Engineer: The target is a type II toxin-antitoxin system prevent-host-death family antitoxin from Streptomyces.

Target sequence: MPNDALRDPSEHLRLHWGEVLADAAHRGVHREVTRNDRVVAVFVPPDWYATARRTHPAPQPQSWTSRAGREDLTRVLDAVEYEGAHATITRYGRPAAAVVPTAWYESATAASRSDDDSRS

Starting binder sequence: SRAEILAYLYFLRRLYRGYYRIREQAKRRLADTPAGDGAERQQLQDWIDDAEETMAYWARLYQHYYRLYHQ

Analyst: Every structure and outcome here comes from computation, and none from a laboratory measurement.

Engineer: The first trial is D50A. Binder Asp50 lies against the target's Arg91 and Tyr92, with a salt bridge and a backbone hydrogen bond to Arg91. Does the swap raise, lower or preserve binding?

Analyst: It lowers predicted binding sharply, and the binder has no reliable placement. Alanine cannot pair with arginine, so the lost charge probably matters. The start remains the parent sequence.

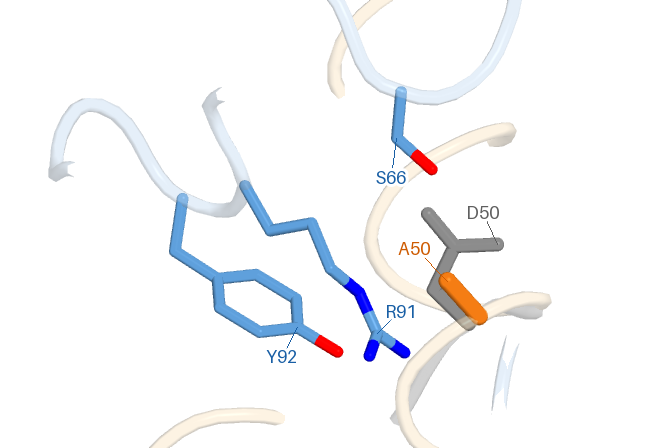
D50A overlaid on the parent's pose near target Ser66, Arg91 and Tyr92, with the old side chain gray, the new one orange and target residues blue. Each close-up shows one of several predicted models, with close polar atoms joined by dashes; the description keeps to bonds found in a majority of the models.

Engineer: Take W58I with R60N. Binder Trp58 rests on target Ala22, His26 and Arg27, and binder Arg60 pairs with target Glu19. Do these swaps undermine what the parent sequence does well?

Analyst: Yes, badly, in the prediction. Neither new residue keeps a stable contact. Binder Tyr57 loses its hydrogen bond to target Arg27, although binder Glu53 gains a salt bridge to target Arg91. Losing the broad ring, the charge or both could be responsible.

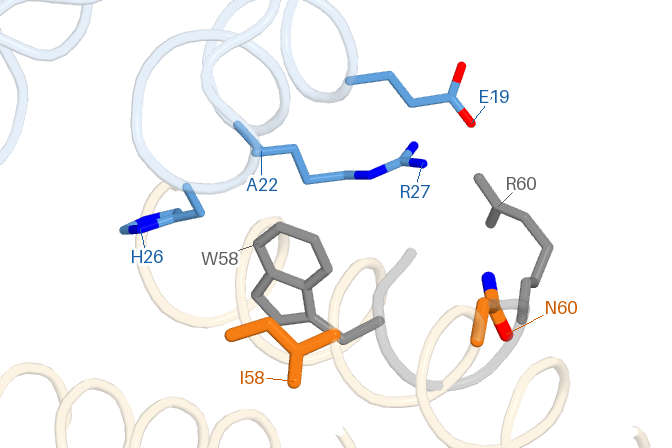
W58I and R60N with target Glu19, Ala22, His26 and Arg27.

Engineer: Binder Phe11 only grazes target His26. Gain, loss or no change from F11H?

Analyst: A predicted loss. Histidine grazes the same residue, so the contacts don't explain it. Phe11 stays.

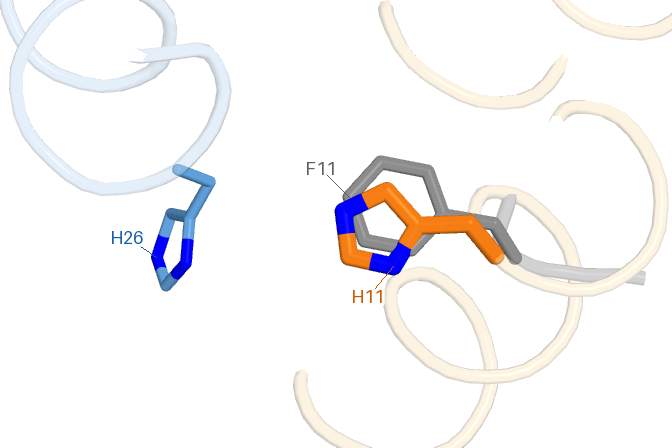
F11H beside target His26.

Engineer: Next come Y8D and T54D. Binder Tyr8 hydrogen-bonds to target Arg27, and binder Thr54 to target Arg91. What is the consequence for binding?

Analyst: Enhanced binding is predicted, and both swaps enter the parent sequence. Asp8 has no lasting contact, while Asp54 forms a salt bridge with target Arg91 and a hydrogen bond to target Tyr92. Binder Glu53 also pairs with Arg91, binder Asp50 gains a backbone hydrogen bond to Tyr92, and binder Phe11 settles against target His26. More negative charge around Arg91 is a plausible cause, but neither swap is tested alone.

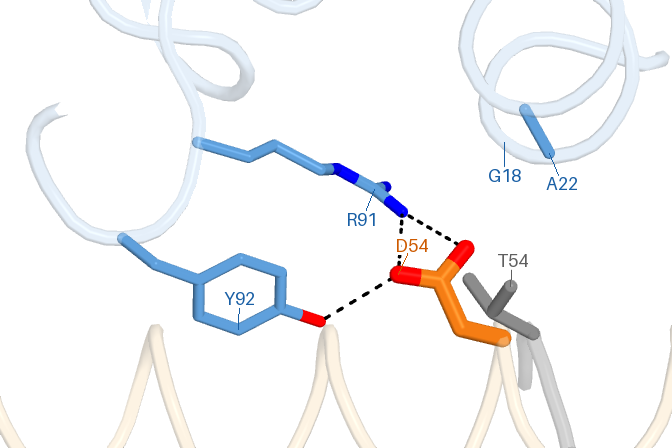
T54D with target Gly18, Ala22, Arg91 and Tyr92.

Engineer: Binder Tyr19 touches target His26 and Tyr92 and hydrogen-bonds to His26. Does Y19H strengthen, weaken or preserve binding?

Analyst: It strengthens modelled binding, so His19 joins Asp8 and Asp54 in the parent sequence. It still touches both target rings, without the hydrogen bond. A smaller ring may fit there more easily, though the contacts alone don't account for the gain.

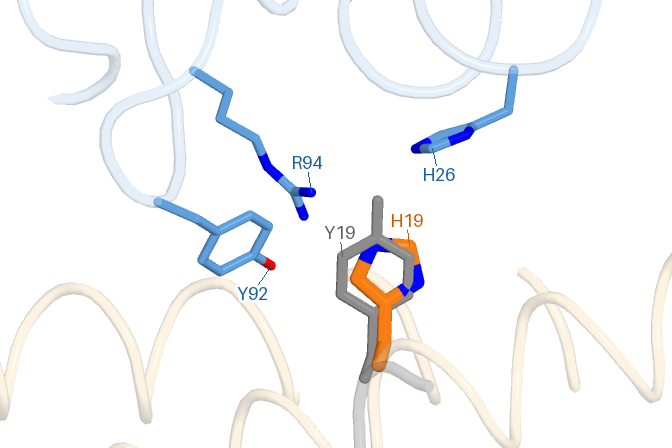
Y19H with target His26, Tyr92 and Arg94.

Engineer: Binder Trp47 leans on target Tyr92. Does W47D undermine the parent sequence?

Analyst: No, it is predicted to keep pace. Aspartate still touches Tyr92, which suggests that a large aromatic ring is unnecessary here. With no clear gain, the parent keeps Trp47.

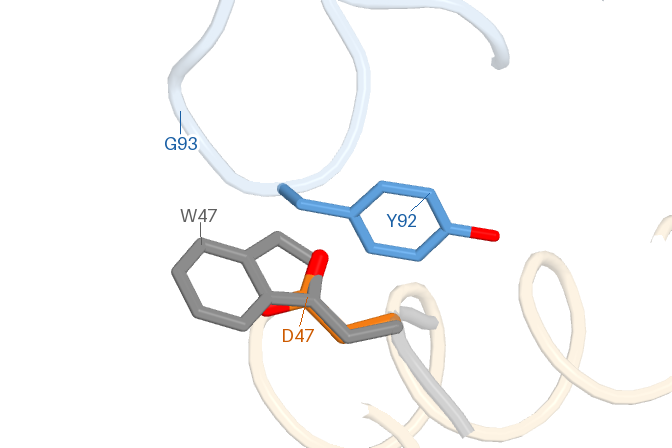
W47D near target Tyr92 and Gly93.

Engineer: Consider E53Y with R60Y. Binder Glu53 and Arg60 form salt bridges with target Arg91 and Glu19, respectively. Gain, loss or no change?

Analyst: A large predicted loss. Tyr53 merely brushes target Arg70, and Tyr60 holds no contact. Binder Asp50 lets go of target Arg91, and binder His19 leaves target His26 while gaining a hydrogen bond to target Tyr92. Binder Asp8 and Phe11 now reach target Arg27, without making up the difference. Neutral rings cannot replace charge pairs, which is the likely problem.

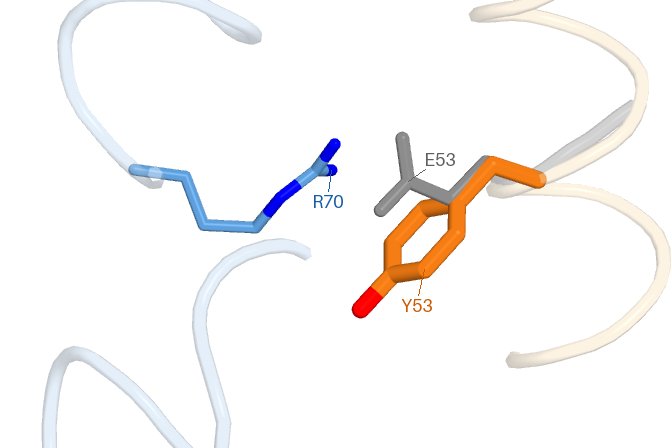
E53Y near target Arg70, with the parent binder overlaid on the variant's pose.

Engineer: Now D46L with R60D. Binder Asp46 touches target Arg67 and forms a salt bridge with it, while binder Arg60 pairs with target Glu19. How does binding fare?

Analyst: It is expected to be much reduced. Both new residues lose hold of the target, and the binder shifts. Its Phe11 and Leu15 move onto target Ala22, its Leu15 and His19 leave target His26, and its Asp50 no longer lies against target Arg91. Asp60 may be repelled by Glu19, and leucine offers Arg67 no charge, but their shares can't be separated.

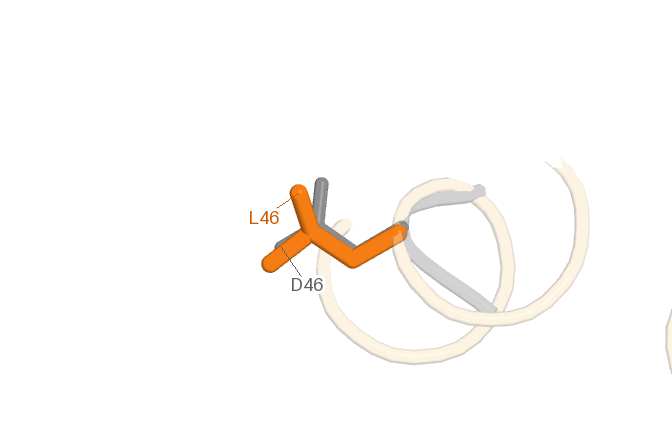
D46L with the parent binder overlaid on the variant's pose and no target residue near enough to draw.

Engineer: This trial combines W47Y and Y65T. Binder Trp47 rests against target Tyr92, and binder Tyr65 just skims target Arg27. Is binding raised, lowered or preserved?

Analyst: Preserved, by prediction. Tyr47 keeps the Tyr92 contact and hydrogen-bonds to the backbone of target Gly93, while Thr65 has no regular partner. Binder Asp50 adds a backbone hydrogen bond to target Arg91. Extra hydrogen bonds evidently need not improve a design, and neither swap is kept.

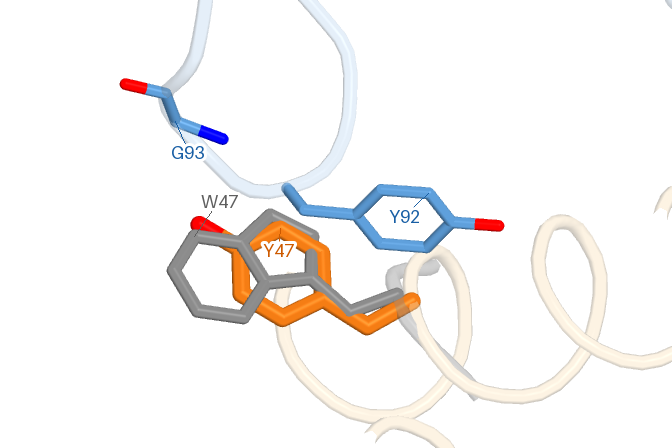
W47Y with target Tyr92 and Gly93.

Engineer: Binder Glu53 pairs with target Arg91. Does E53R undermine what the parent sequence achieves?

Analyst: Yes, predicted binding falls steeply, and no dependable arrangement of the complex emerges. The swap puts a positive charge where the target presents its own, so repulsion is a likely reason.

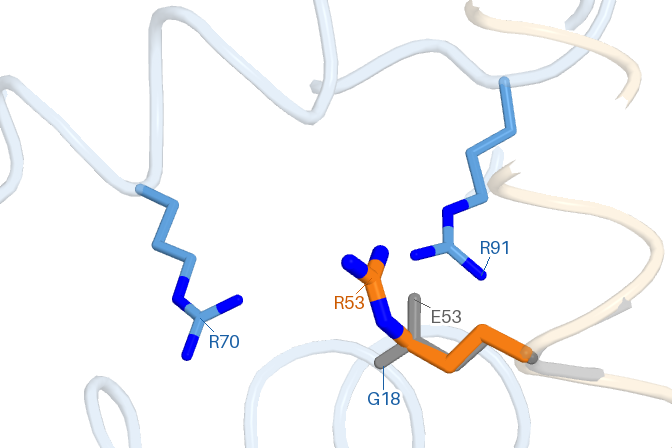
E53R overlaid on the parent's pose, with target Gly18, Arg70 and Arg91.

Engineer: Then there is W47Q with Y57A. Binder Trp47 touches target Tyr92. Binder Tyr57 lies across target Glu19, Ala22 and Asp23, hydrogen-bonding to Asp23 and Arg27. Gain, loss or no change?

Analyst: A heavy computed loss, with the binder's position left uncertain. Binder position 47 tolerates aspartate and tyrosine, so suspicion falls on Y57A, which removes both ring and hydroxyl. That remains an inference from a paired change.

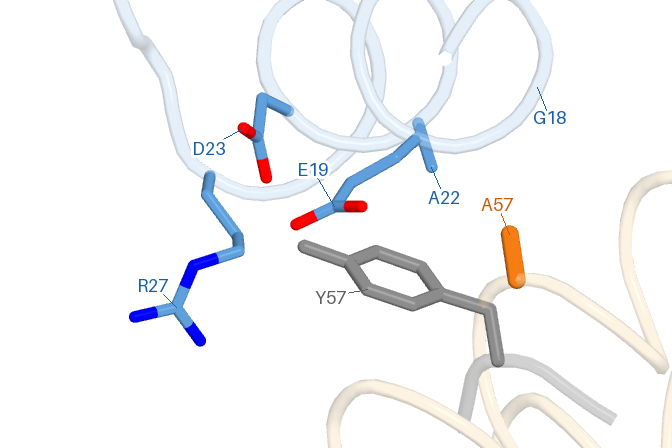
Y57A with target Gly18, Glu19, Ala22, Asp23 and Arg27.

Engineer: E53I replaces the binder glutamate that pairs with target Arg91 with an uncharged side chain. What does that mean for binding?

Analyst: Greatly reduced binding, as modelled. Ile53 finds no lasting partner. Binder Tyr57 loses its contact with target Asp23 and its hydrogen bond to target Arg27, and binder His19 leaves target His26 while gaining a hydrogen bond to target Tyr92. Removing the acid is costly even without adding positive charge, perhaps because its salt bridge steadies the wider interface.

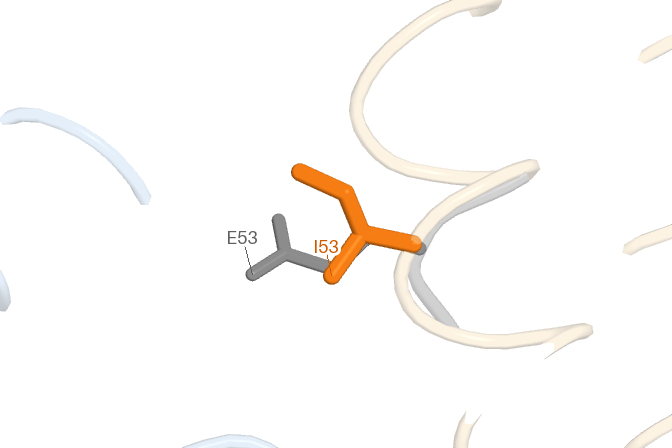
E53I with the parent binder overlaid on the variant's pose and no target residue within drawing range.

Engineer: Take D46R with E53K. Binder Asp46 pairs with target Arg67, and binder Glu53 with target Arg91. Do they raise, lower or preserve binding?

Analyst: They lower it drastically in the prediction, leaving no trustworthy pose. Both put positive charge opposite arginines. That agrees with E53R, though it cannot show how much D46R contributes.

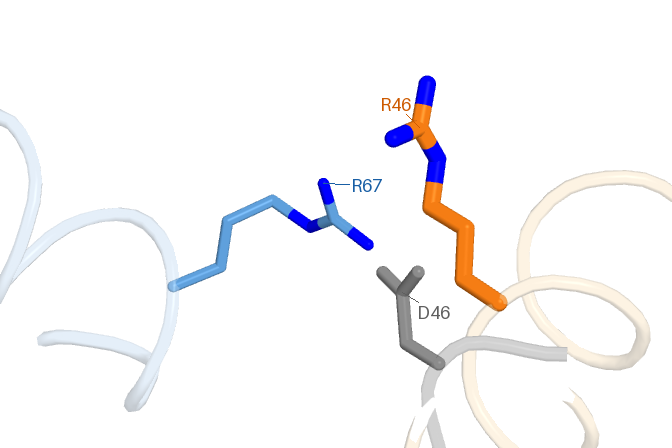
D46R beside target Arg67.

Engineer: Binder Asp54 has a salt bridge to target Arg91 and a hydrogen bond to target Tyr92. Does D54R undermine the parent sequence?

Analyst: Yes, a severe drop is predicted, and the complex has no well-defined arrangement. Arginine probably repels Arg91 and may be too bulky for a site that accommodates threonine or aspartate.

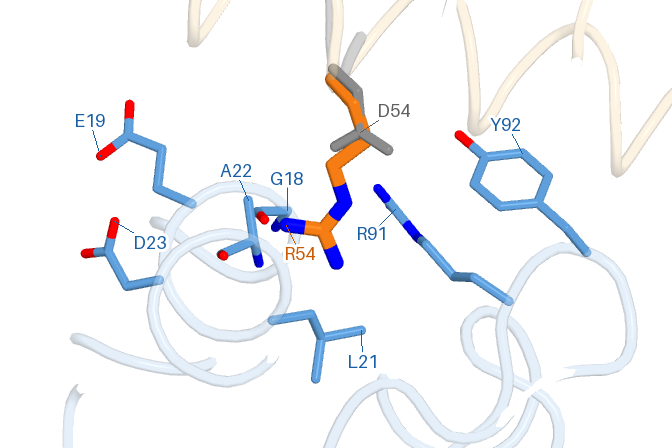
D54R overlaid on the parent's pose, with target Gly18, Glu19, Leu21, Ala22, Asp23, Arg91 and Tyr92.

Engineer: Next is F11D with W58I. Binder Phe11 sits against target His26, and binder Trp58 covers target Ala22, His26 and Arg27. Gain, loss or no change?

Analyst: A major predicted loss. Neither replacement stays in touch with the target, plausibly because both rings over His26 are gone. Both variants carrying W58I fare very poorly, but even F11H hurts on its own, so either swap could contribute.

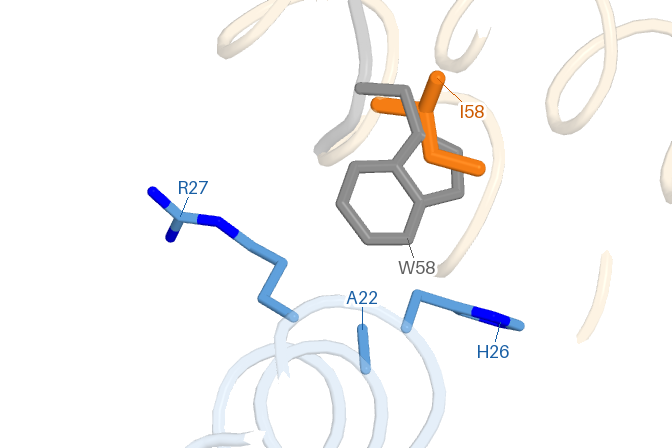
W58I with target Ala22, His26 and Arg27.

Engineer: Now D54T with Y57A. Binder Asp54 bonds to target Arg91 and Tyr92, and binder Tyr57 contacts target Glu19, Ala22, Asp23 and Arg27. What is the effect on binding?

Analyst: Far weaker binding is expected, with no credible placement. The starting design docks with Thr54, so this again points toward the loss of Tyr57, although giving up the acid may add to it.

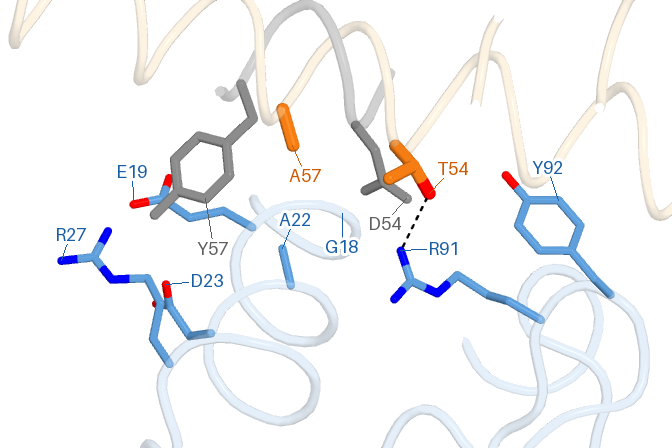
Y57A and D54T with target Gly18, Glu19, Ala22, Asp23, Arg27, Arg91 and Tyr92.

Engineer: Consider L15F with Y65H. Binder Leu15 touches target His26, and binder Tyr65 is in faint contact with target Arg27. Does binding rise, fall or hold?

Analyst: It falls a long way in the prediction. Phe15 still touches His26, and His65 has no stable contact. Binder His19, Tyr57 and Trp58 lose contact with target His26, Asp23 and Arg27, respectively. Since threonine is tolerated at binder position 65 alongside W47Y, crowding by the larger Phe15 seems the likelier cause, though it isn't isolated.

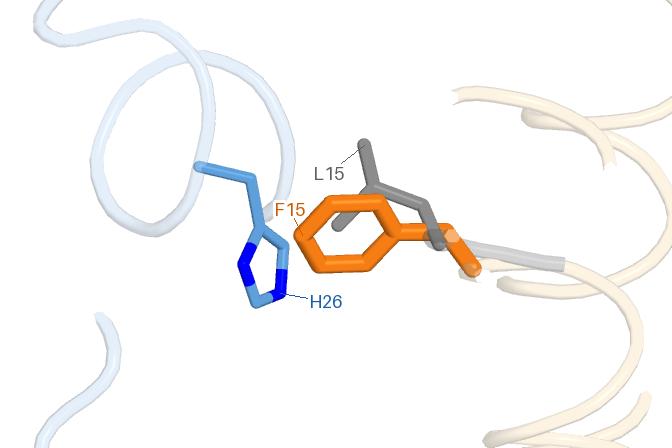
L15F beside target His26.

Engineer: Binder Asp46 lies against target Arg67 and forms a salt bridge with it. Does D46E undermine the parent sequence?

Analyst: No, modelled binding is about level. Glu46 touches Arg67 without the salt bridge, so that particular bond seems dispensable when the charge and contact remain. The parent keeps Asp46.

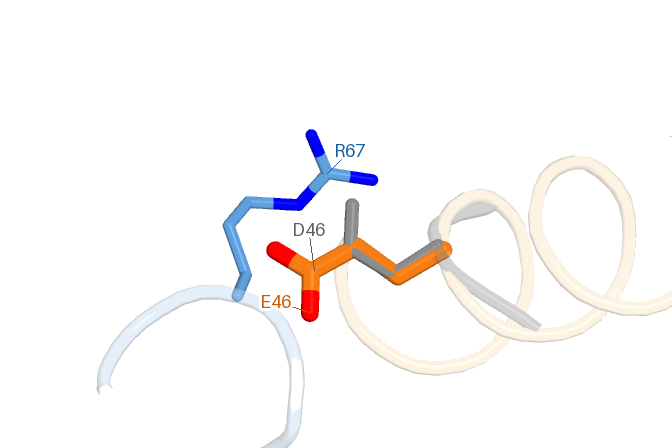
D46E beside target Arg67.

Engineer: Which design is best overall?

Analyst: The one carrying Y8D, T54D and Y19H. It is predicted to bind better than the start, with a confidently modelled interface.

Final binder sequence: SRAEILADLYFLRRLYRGHYRIREQAKRRLADTPAGDGAERQQLQDWIDDAEEDMAYWARLYQHYYRLYHQ

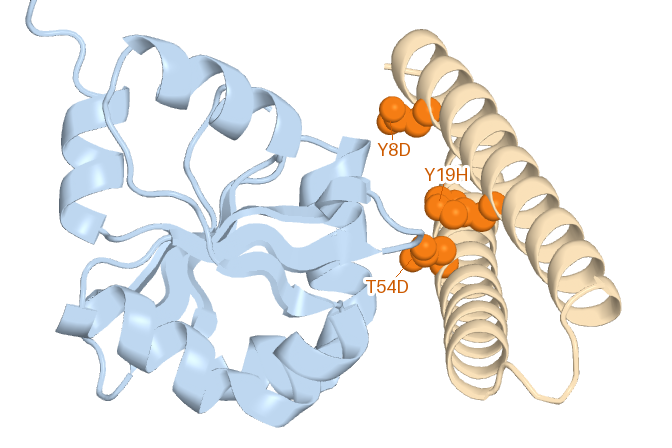
The whole final complex, with the target pale blue, the binder pale orange and the side chains that differ from the start as orange spheres.

Engineer: What does this target want from a binder?

Analyst: The predictions favor acids on the binder's second helix, with Asp50, Glu53 and Asp54 gathered around target Arg91. Aspartate or glutamate at binder position 46 suits target Arg67.

They also favor keeping binder Tyr57 and Trp58 against the target helix spanning Glu19 to Arg27, and binder Arg60 opposite target Glu19, although each is changed only in paired swaps. On the binder's first helix, Phe11, Leu15 and His19 meet target His26, with histidine preferred to tyrosine at 19. Binder His19, Ile22, Trp47 and Ala51 surround target Tyr92, and position 47 accepts quite different side chains.

The predictions argue against positive charge at binder positions 53 and 54, removing the acid at 50 or 53, and histidine at 11. Less directly, they disfavor shrinking the binder's aromatic residues at 57 and 58 or enlarging its Leu15.